The binder covers a surface of transcription factor E from a Nanoarchaeota archaeon that is made up of an exposed helix face, the neighboring strands and a lysine-rich loop.

Target sequence: MLNDFLKEVVIIIVGKQAEDIADLLHSPKYVNEFIIAKKLGITINQTRNILYKISNYGLVSFIRKKDKKKGWYTYFWKIDVIKSLDFLKNVLLKKIEQINYQIKSRETKQFYICERCNVEFNEENALLKDFTCNECGGIFTMRDNTKLLRELKRNLDKFNKKLELVEEEIKKS

Starting minibinder, 65 residues: NPSSNMTPEERALVEMLARQRAEELRDMRAYIARERSAGEEVDEEDLELFREFYREFRELLRKLA

Here is the predicted structure of the unmutated complex.
């Protein structure tokens, strides 16, 4: 569960190609950059570029250690699990707000469609066109929102359940 | 090249990264020199890391030229 949420955060910020970083960073310990690079199949410099991107959101931190024998620095990275989950929580909250707005709009307003052109109009614009499509000459029909509303409410329930799971993970952290 | 394609902020970042790579390459050369003077072989992984950082450094310098 936590690993899936962290993968989603990585995908949002840097893309699906780097999602496997989450498998390494769910640990509370700093991870050697060579291990990360090997997991992703990329160079050290590419690894640093990806992780600096995530760091710009404040979701990872690093330390560097000078190798006593070799004399150069190696970077170790750690994810901030709480901040990463909070980032995902905020993404989910915005999605939920958007869905609630769409549901309210569809429950309180009438929409019209030209079935031939598959183009939708609000009531004001449909009235201005005398319920007649400029492109095909067809008469608009009233949009049946039953199927759309069912899907929106199903997605709302899905996102609400996911938000609860993210909040539970935040409490465990 | 850099004056046509980079903002001042982007140029400063590239310059900082180039300085960092130069310091890292200096440390890597010193290690390689110490190992060879002691009769030791340097791991191929360390030599490949040096080559990777050298390529990155050259690319950064190319952007600044």

At the outset, binder helix 1 runs past target N45 and R48 toward W72, K69 and K70. Helix 2 lies against target F34, T43, I44 and N45, and also reaches K70 and W72. Every statement about binding rests on a prediction for the interface, with structures and outcomes alike computed rather than measured.

The first candidate carries K63Q, at a helix 2 lysine with no stable contact to the target. The model finds it more likely to bind, and it becomes the current lead. Q63 makes no stable contact either, but binder L13 now rests on target N49, Y52 and K53, while binder R34 and E52 lose hydrogen bonds to the target backbone. The contacts do not explain how the mutation causes this shift.

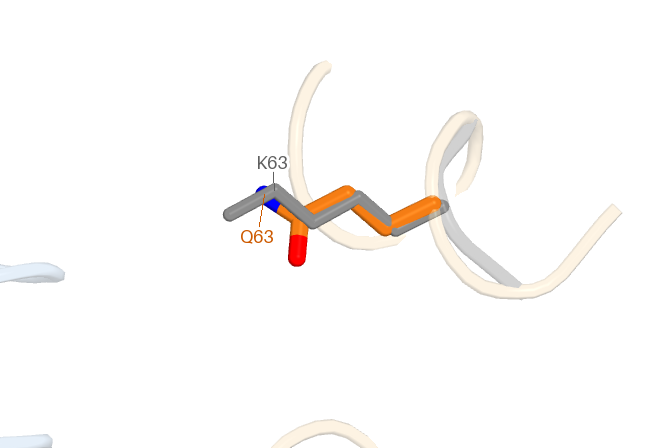
K63Q, with the old binder overlaid on the new pose, the old side chain gray and the new one orange; target residues, otherwise blue, are too distant to appear. These views use one predicted model apiece and draw its polar contacts as dashes; some don't hold up in repeat predictions, and the text doesn't count them.

L60F replaces a helix 2 leucine that sits against target N45. This candidate is far less likely to bind than the current lead, by the model. It cannot be placed reliably on the target, perhaps because the rigid ring is too bulky for the space.

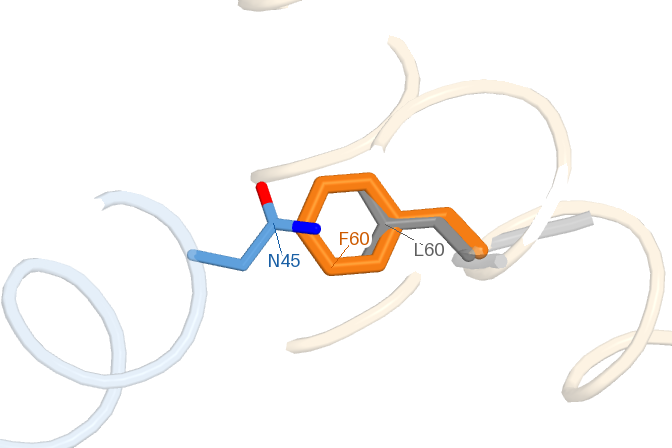
L60F beside target N45, overlaid on the earlier pose.

In helix 1, M16F alters a methionine that leans on target Y52. Predicted binding becomes much less likely. No dependable pose emerges, which suggests that flexible methionine fits against the tyrosine in a way phenylalanine cannot.

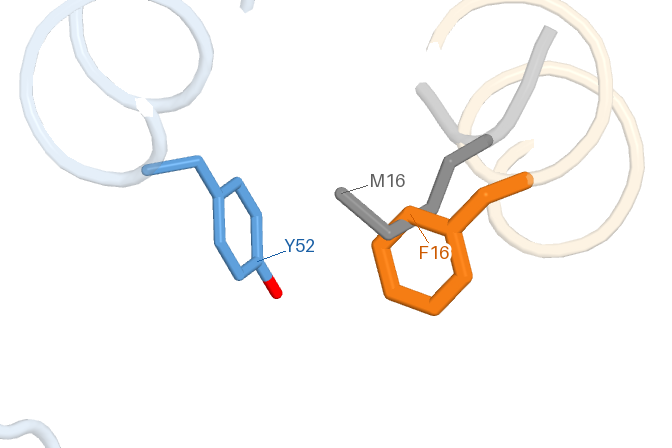
M16F with target Y52.

E56V removes a helix 2 glutamate that lies against target I44 and N45 and hydrogen-bonds to their backbone. The model rates the candidate far less likely to bind. Valine keeps only a contact with N45, and although binder E52 gains hydrogen bonds, L13 and L17 lose contacts with the target helix. The carboxylate probably caps exposed backbone amides at the start of that helix, which valine cannot do.

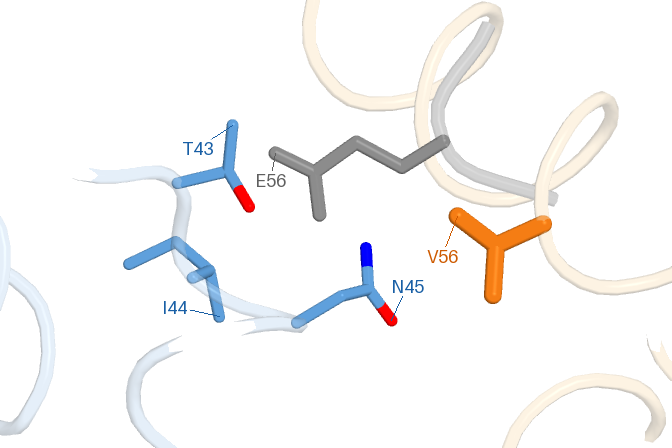
E56V with target T43, I44 and N45.

L60R puts arginine in place of the leucine beside target N45. The result is less likely to bind, by the model. R60 only grazes target N45 and N49, and binder E56 loses its bond to the target I44 backbone, though binder E23 gains a salt bridge with target R64. A long, charged side chain seems to sit poorly here.

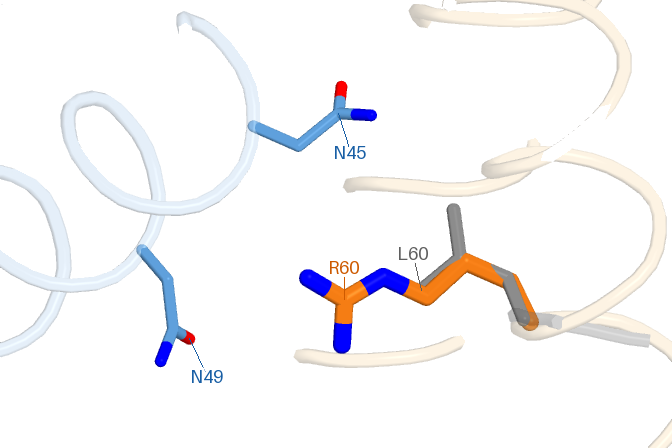
L60R with target N45 and N49, the old binder overlaid on the new pose.

M28D changes a helix 1 methionine that lies on target W72. The modelled likelihood of binding falls sharply. The binder has no reliable placement, plausibly because a short, charged side chain cannot cover the indole ring and is costly to bury.

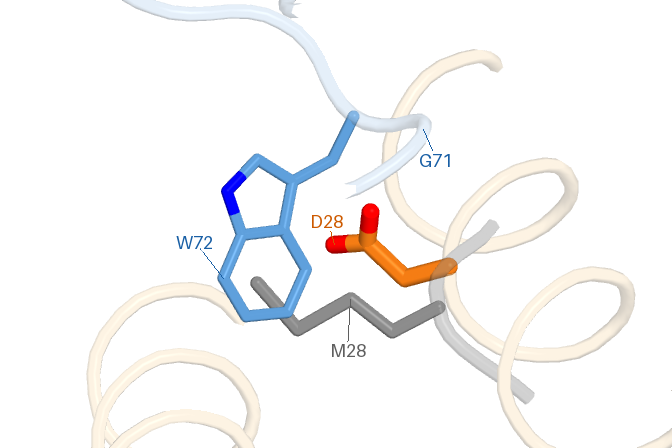
M28D with target G71 and W72.

One turn along, Y31E replaces a tyrosine resting against target K70 and W72. By the model, this candidate is much less likely to bind. Its pose is uncertain, and any attraction to the nearby lysines apparently fails to make up for the lost aromatic surface.

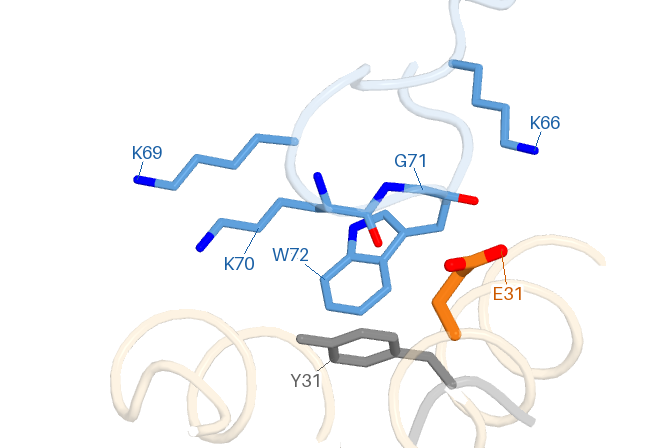
Y31E with target K66, K69, K70, G71 and W72.

E52Q neutralizes a helix 2 glutamate that has no lasting target contact in the current lead. The model judges it more likely to bind, so the mutation is kept alongside K63Q. Q52 brushes target I44, and binder E56 gains contact with target T43. Removing a negative charge one turn from E56 may help that residue settle.

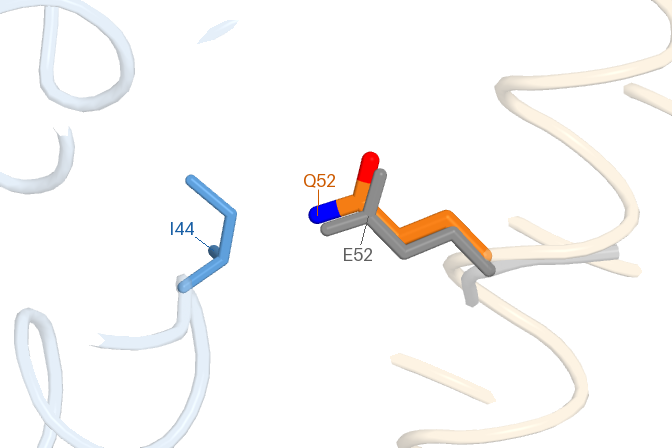
E52Q with target I44.

R21T shortens a helix 1 arginine that hydrogen-bonds to target N45 and lies near the like charge of target R48. Binding is predicted to be more likely, and this candidate becomes the current lead. T21 retains the bond to N45. Binder F53 gains contact with target I44 and binder E56 bonds to N45 through its side chain instead of its backbone, while binder Q20 gives up some contacts. The likely benefit is relief of charge repulsion with the polar contact preserved.

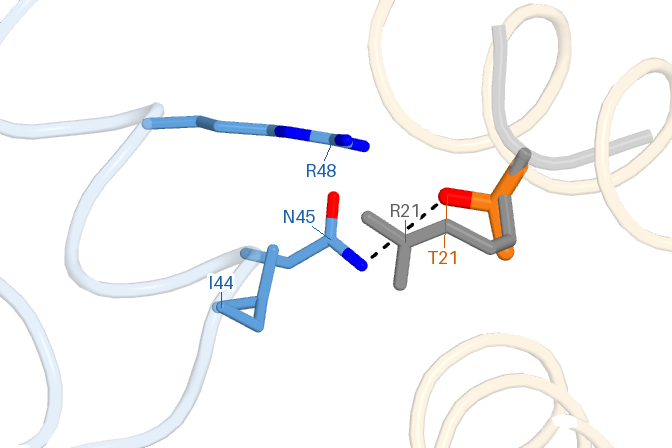
R21T with target I44, N45 and R48.

L60M exchanges the leucine against target N45 for methionine. The model finds it about as likely to bind, and leucine stays. M60 makes the same contact, consistent with a site suited to nonpolar side chains of moderate size.

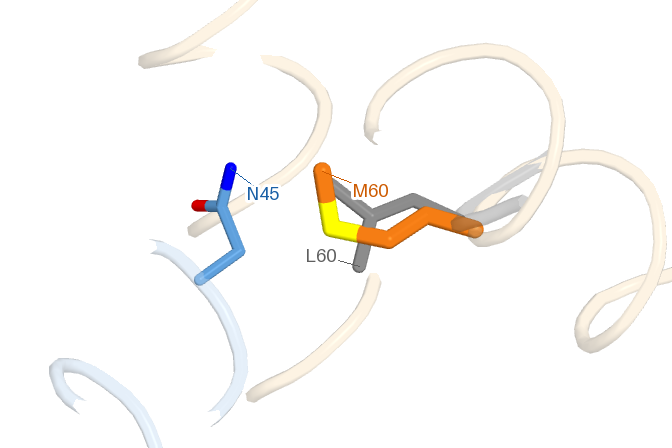
L60M with target N45.

L60R is now tested in the updated lead, where the leucine still meets target N45. This time the candidate is far less likely to bind, by the model. No trustworthy pose results, again suggesting that arginine's length or charge is a poor fit.

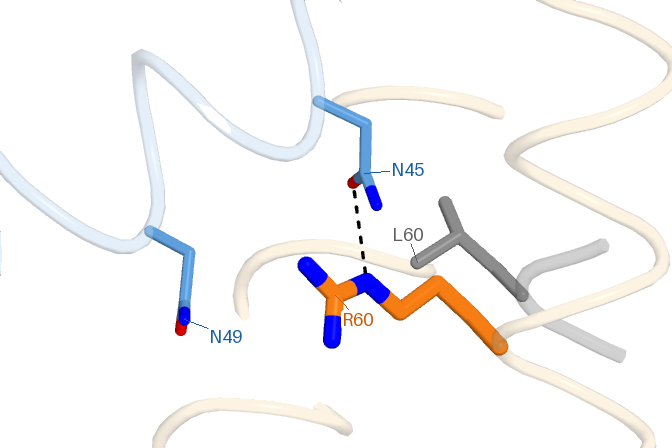
L60R with target N45 and N49.

Q52N shortens a glutamine that lightly touches target F34 and I44. The predicted chance of binding is essentially unchanged, and the current lead stands. N52 has no persistent contact, so those light touches probably matter little, and both amides avoid the original negative charge.

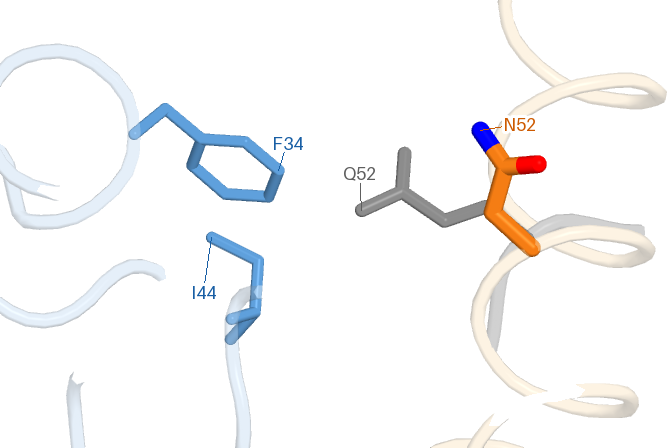
Q52N with target F34 and I44.

R34G removes a helix 1 side chain that skims target K69 and K70. By the model, the candidate is neither more nor less likely to bind, and it is not carried forward. Glycine makes no stable contact, implying that the arginine adds little at this edge.

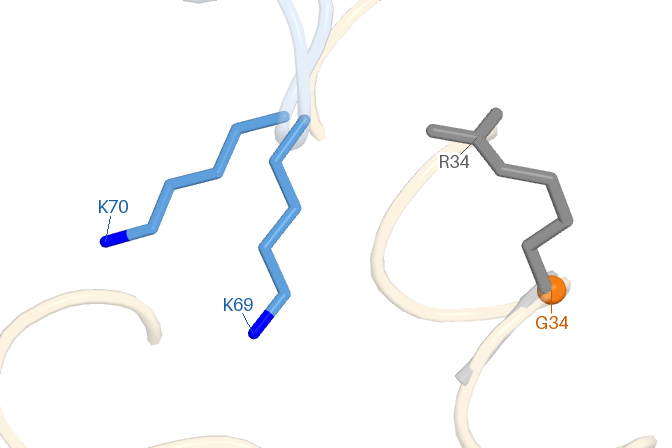
R34G with target K69 and K70.

E24D trims the helix 1 glutamate that forms a salt bridge with target R48. The model makes binding far less likely. Yet D24 keeps the bridge, binder Q20 gains contacts with target R48 and Y75, and binder E56 loses its packing against target I44. The shorter reach may pull the helices out of position, but the contacts do not clearly explain so large a loss.

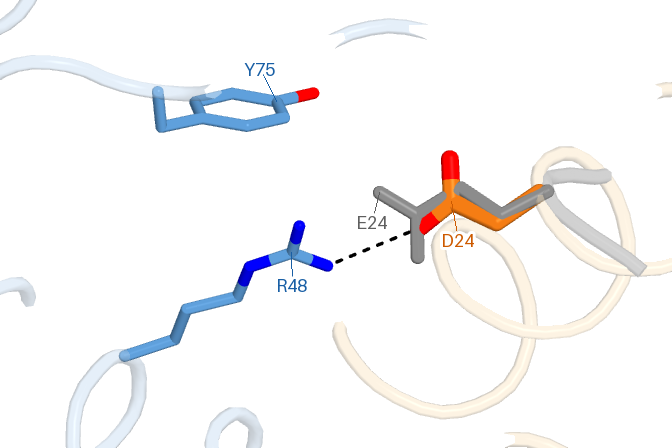
E24D with target R48 and Y75.

L13D places aspartate where a helix 1 leucine covers target N49, Y52 and K53. This candidate is much less likely to bind in the prediction. D13 keeps only a faint contact with N49, probably being too short and polar to cover the tyrosine ring and the lysine's carbon chain.

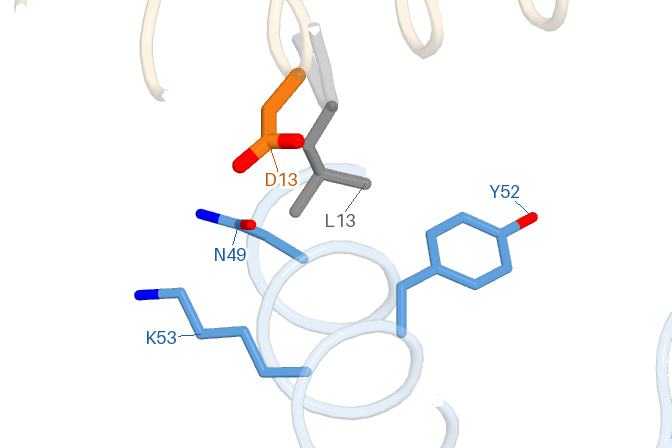
L13D with target N49, Y52 and K53.

L13M substitutes methionine for the same leucine on target N49, Y52 and K53. Modelled binding is about equally likely, so leucine is retained. M13 still meets N49 and Y52, and that nonpolar coverage appears sufficient without K53.

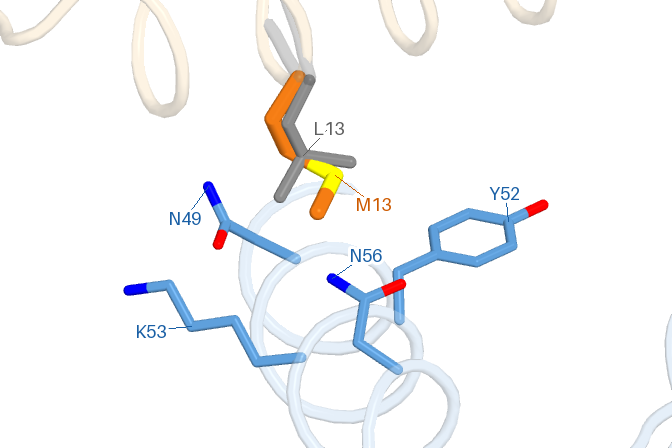
L13M with target N49, Y52, K53 and N56.

E56Q neutralizes the glutamate that rests on target T43 and I44 and hydrogen-bonds to N45 and to the backbone of I44 and N45. The model rates it far less likely to bind. Q56 touches only N45, keeping the backbone bond there. Together with E56V, this points to a need for the carboxylate, whose oxygens can both accept hydrogen bonds.

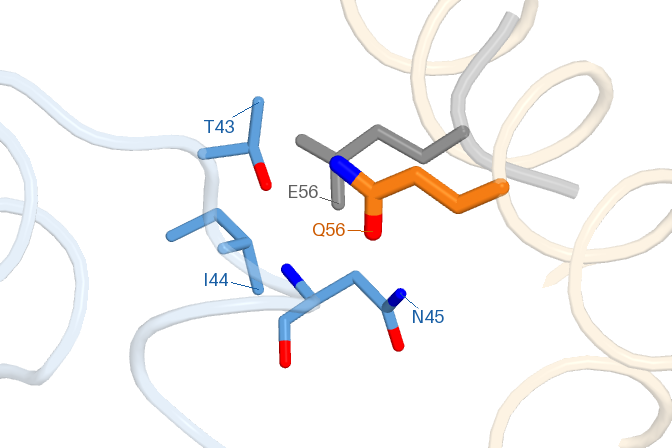
E56Q with target T43, I44 and N45.

The best design combines R21T, E52Q and K63Q. By the model, it is far more likely to bind than the starting design, and its interface is predicted with confidence.

Final sequence: NPSSNMTPEERALVEMLARQTAEELRDMRAYIARERSAGEEVDEEDLELFRQFYREFRELLRQLA

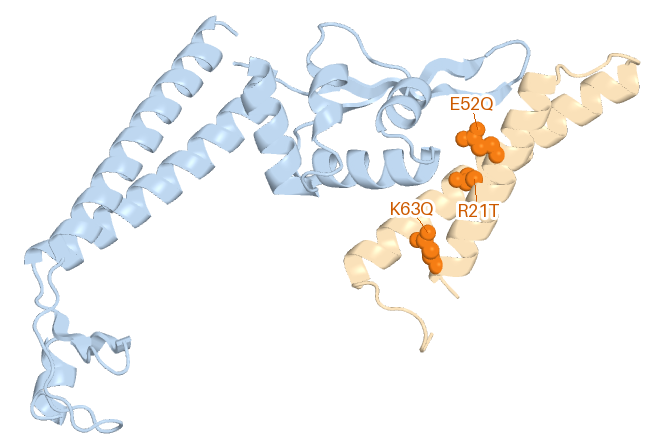
The final complex, with the target pale blue, the binder pale orange and the side chains of R21T, E52Q and K63Q as orange spheres.

The predictions favor a binder anchored by glutamates: E56 at the backbone of target I44 and N45, and E24 opposite target R48. Even close substitutes, glutamine at 56 or aspartate at 24, are strongly disfavored. Nonpolar patches flank these anchors. Binder L13, M16 and L17 cover target Y52 and its neighbors, while binder M28, Y31 and L49 surround target W72. Binder F53 on target F34 and I44, and binder D46 paired with target K70, also belong to the modelled interface, though neither is tested by mutation.

Leucine or methionine suits binder positions 13 and 60, a neutral amide suits 52, and threonine is preferred to arginine at 21, near target R48. Glutamine is favored over lysine at 63 for reasons the contacts leave open. The predictions argue against acidic residues at 13, 28 and 31, phenylalanine at 16 and 60, and arginine at 60.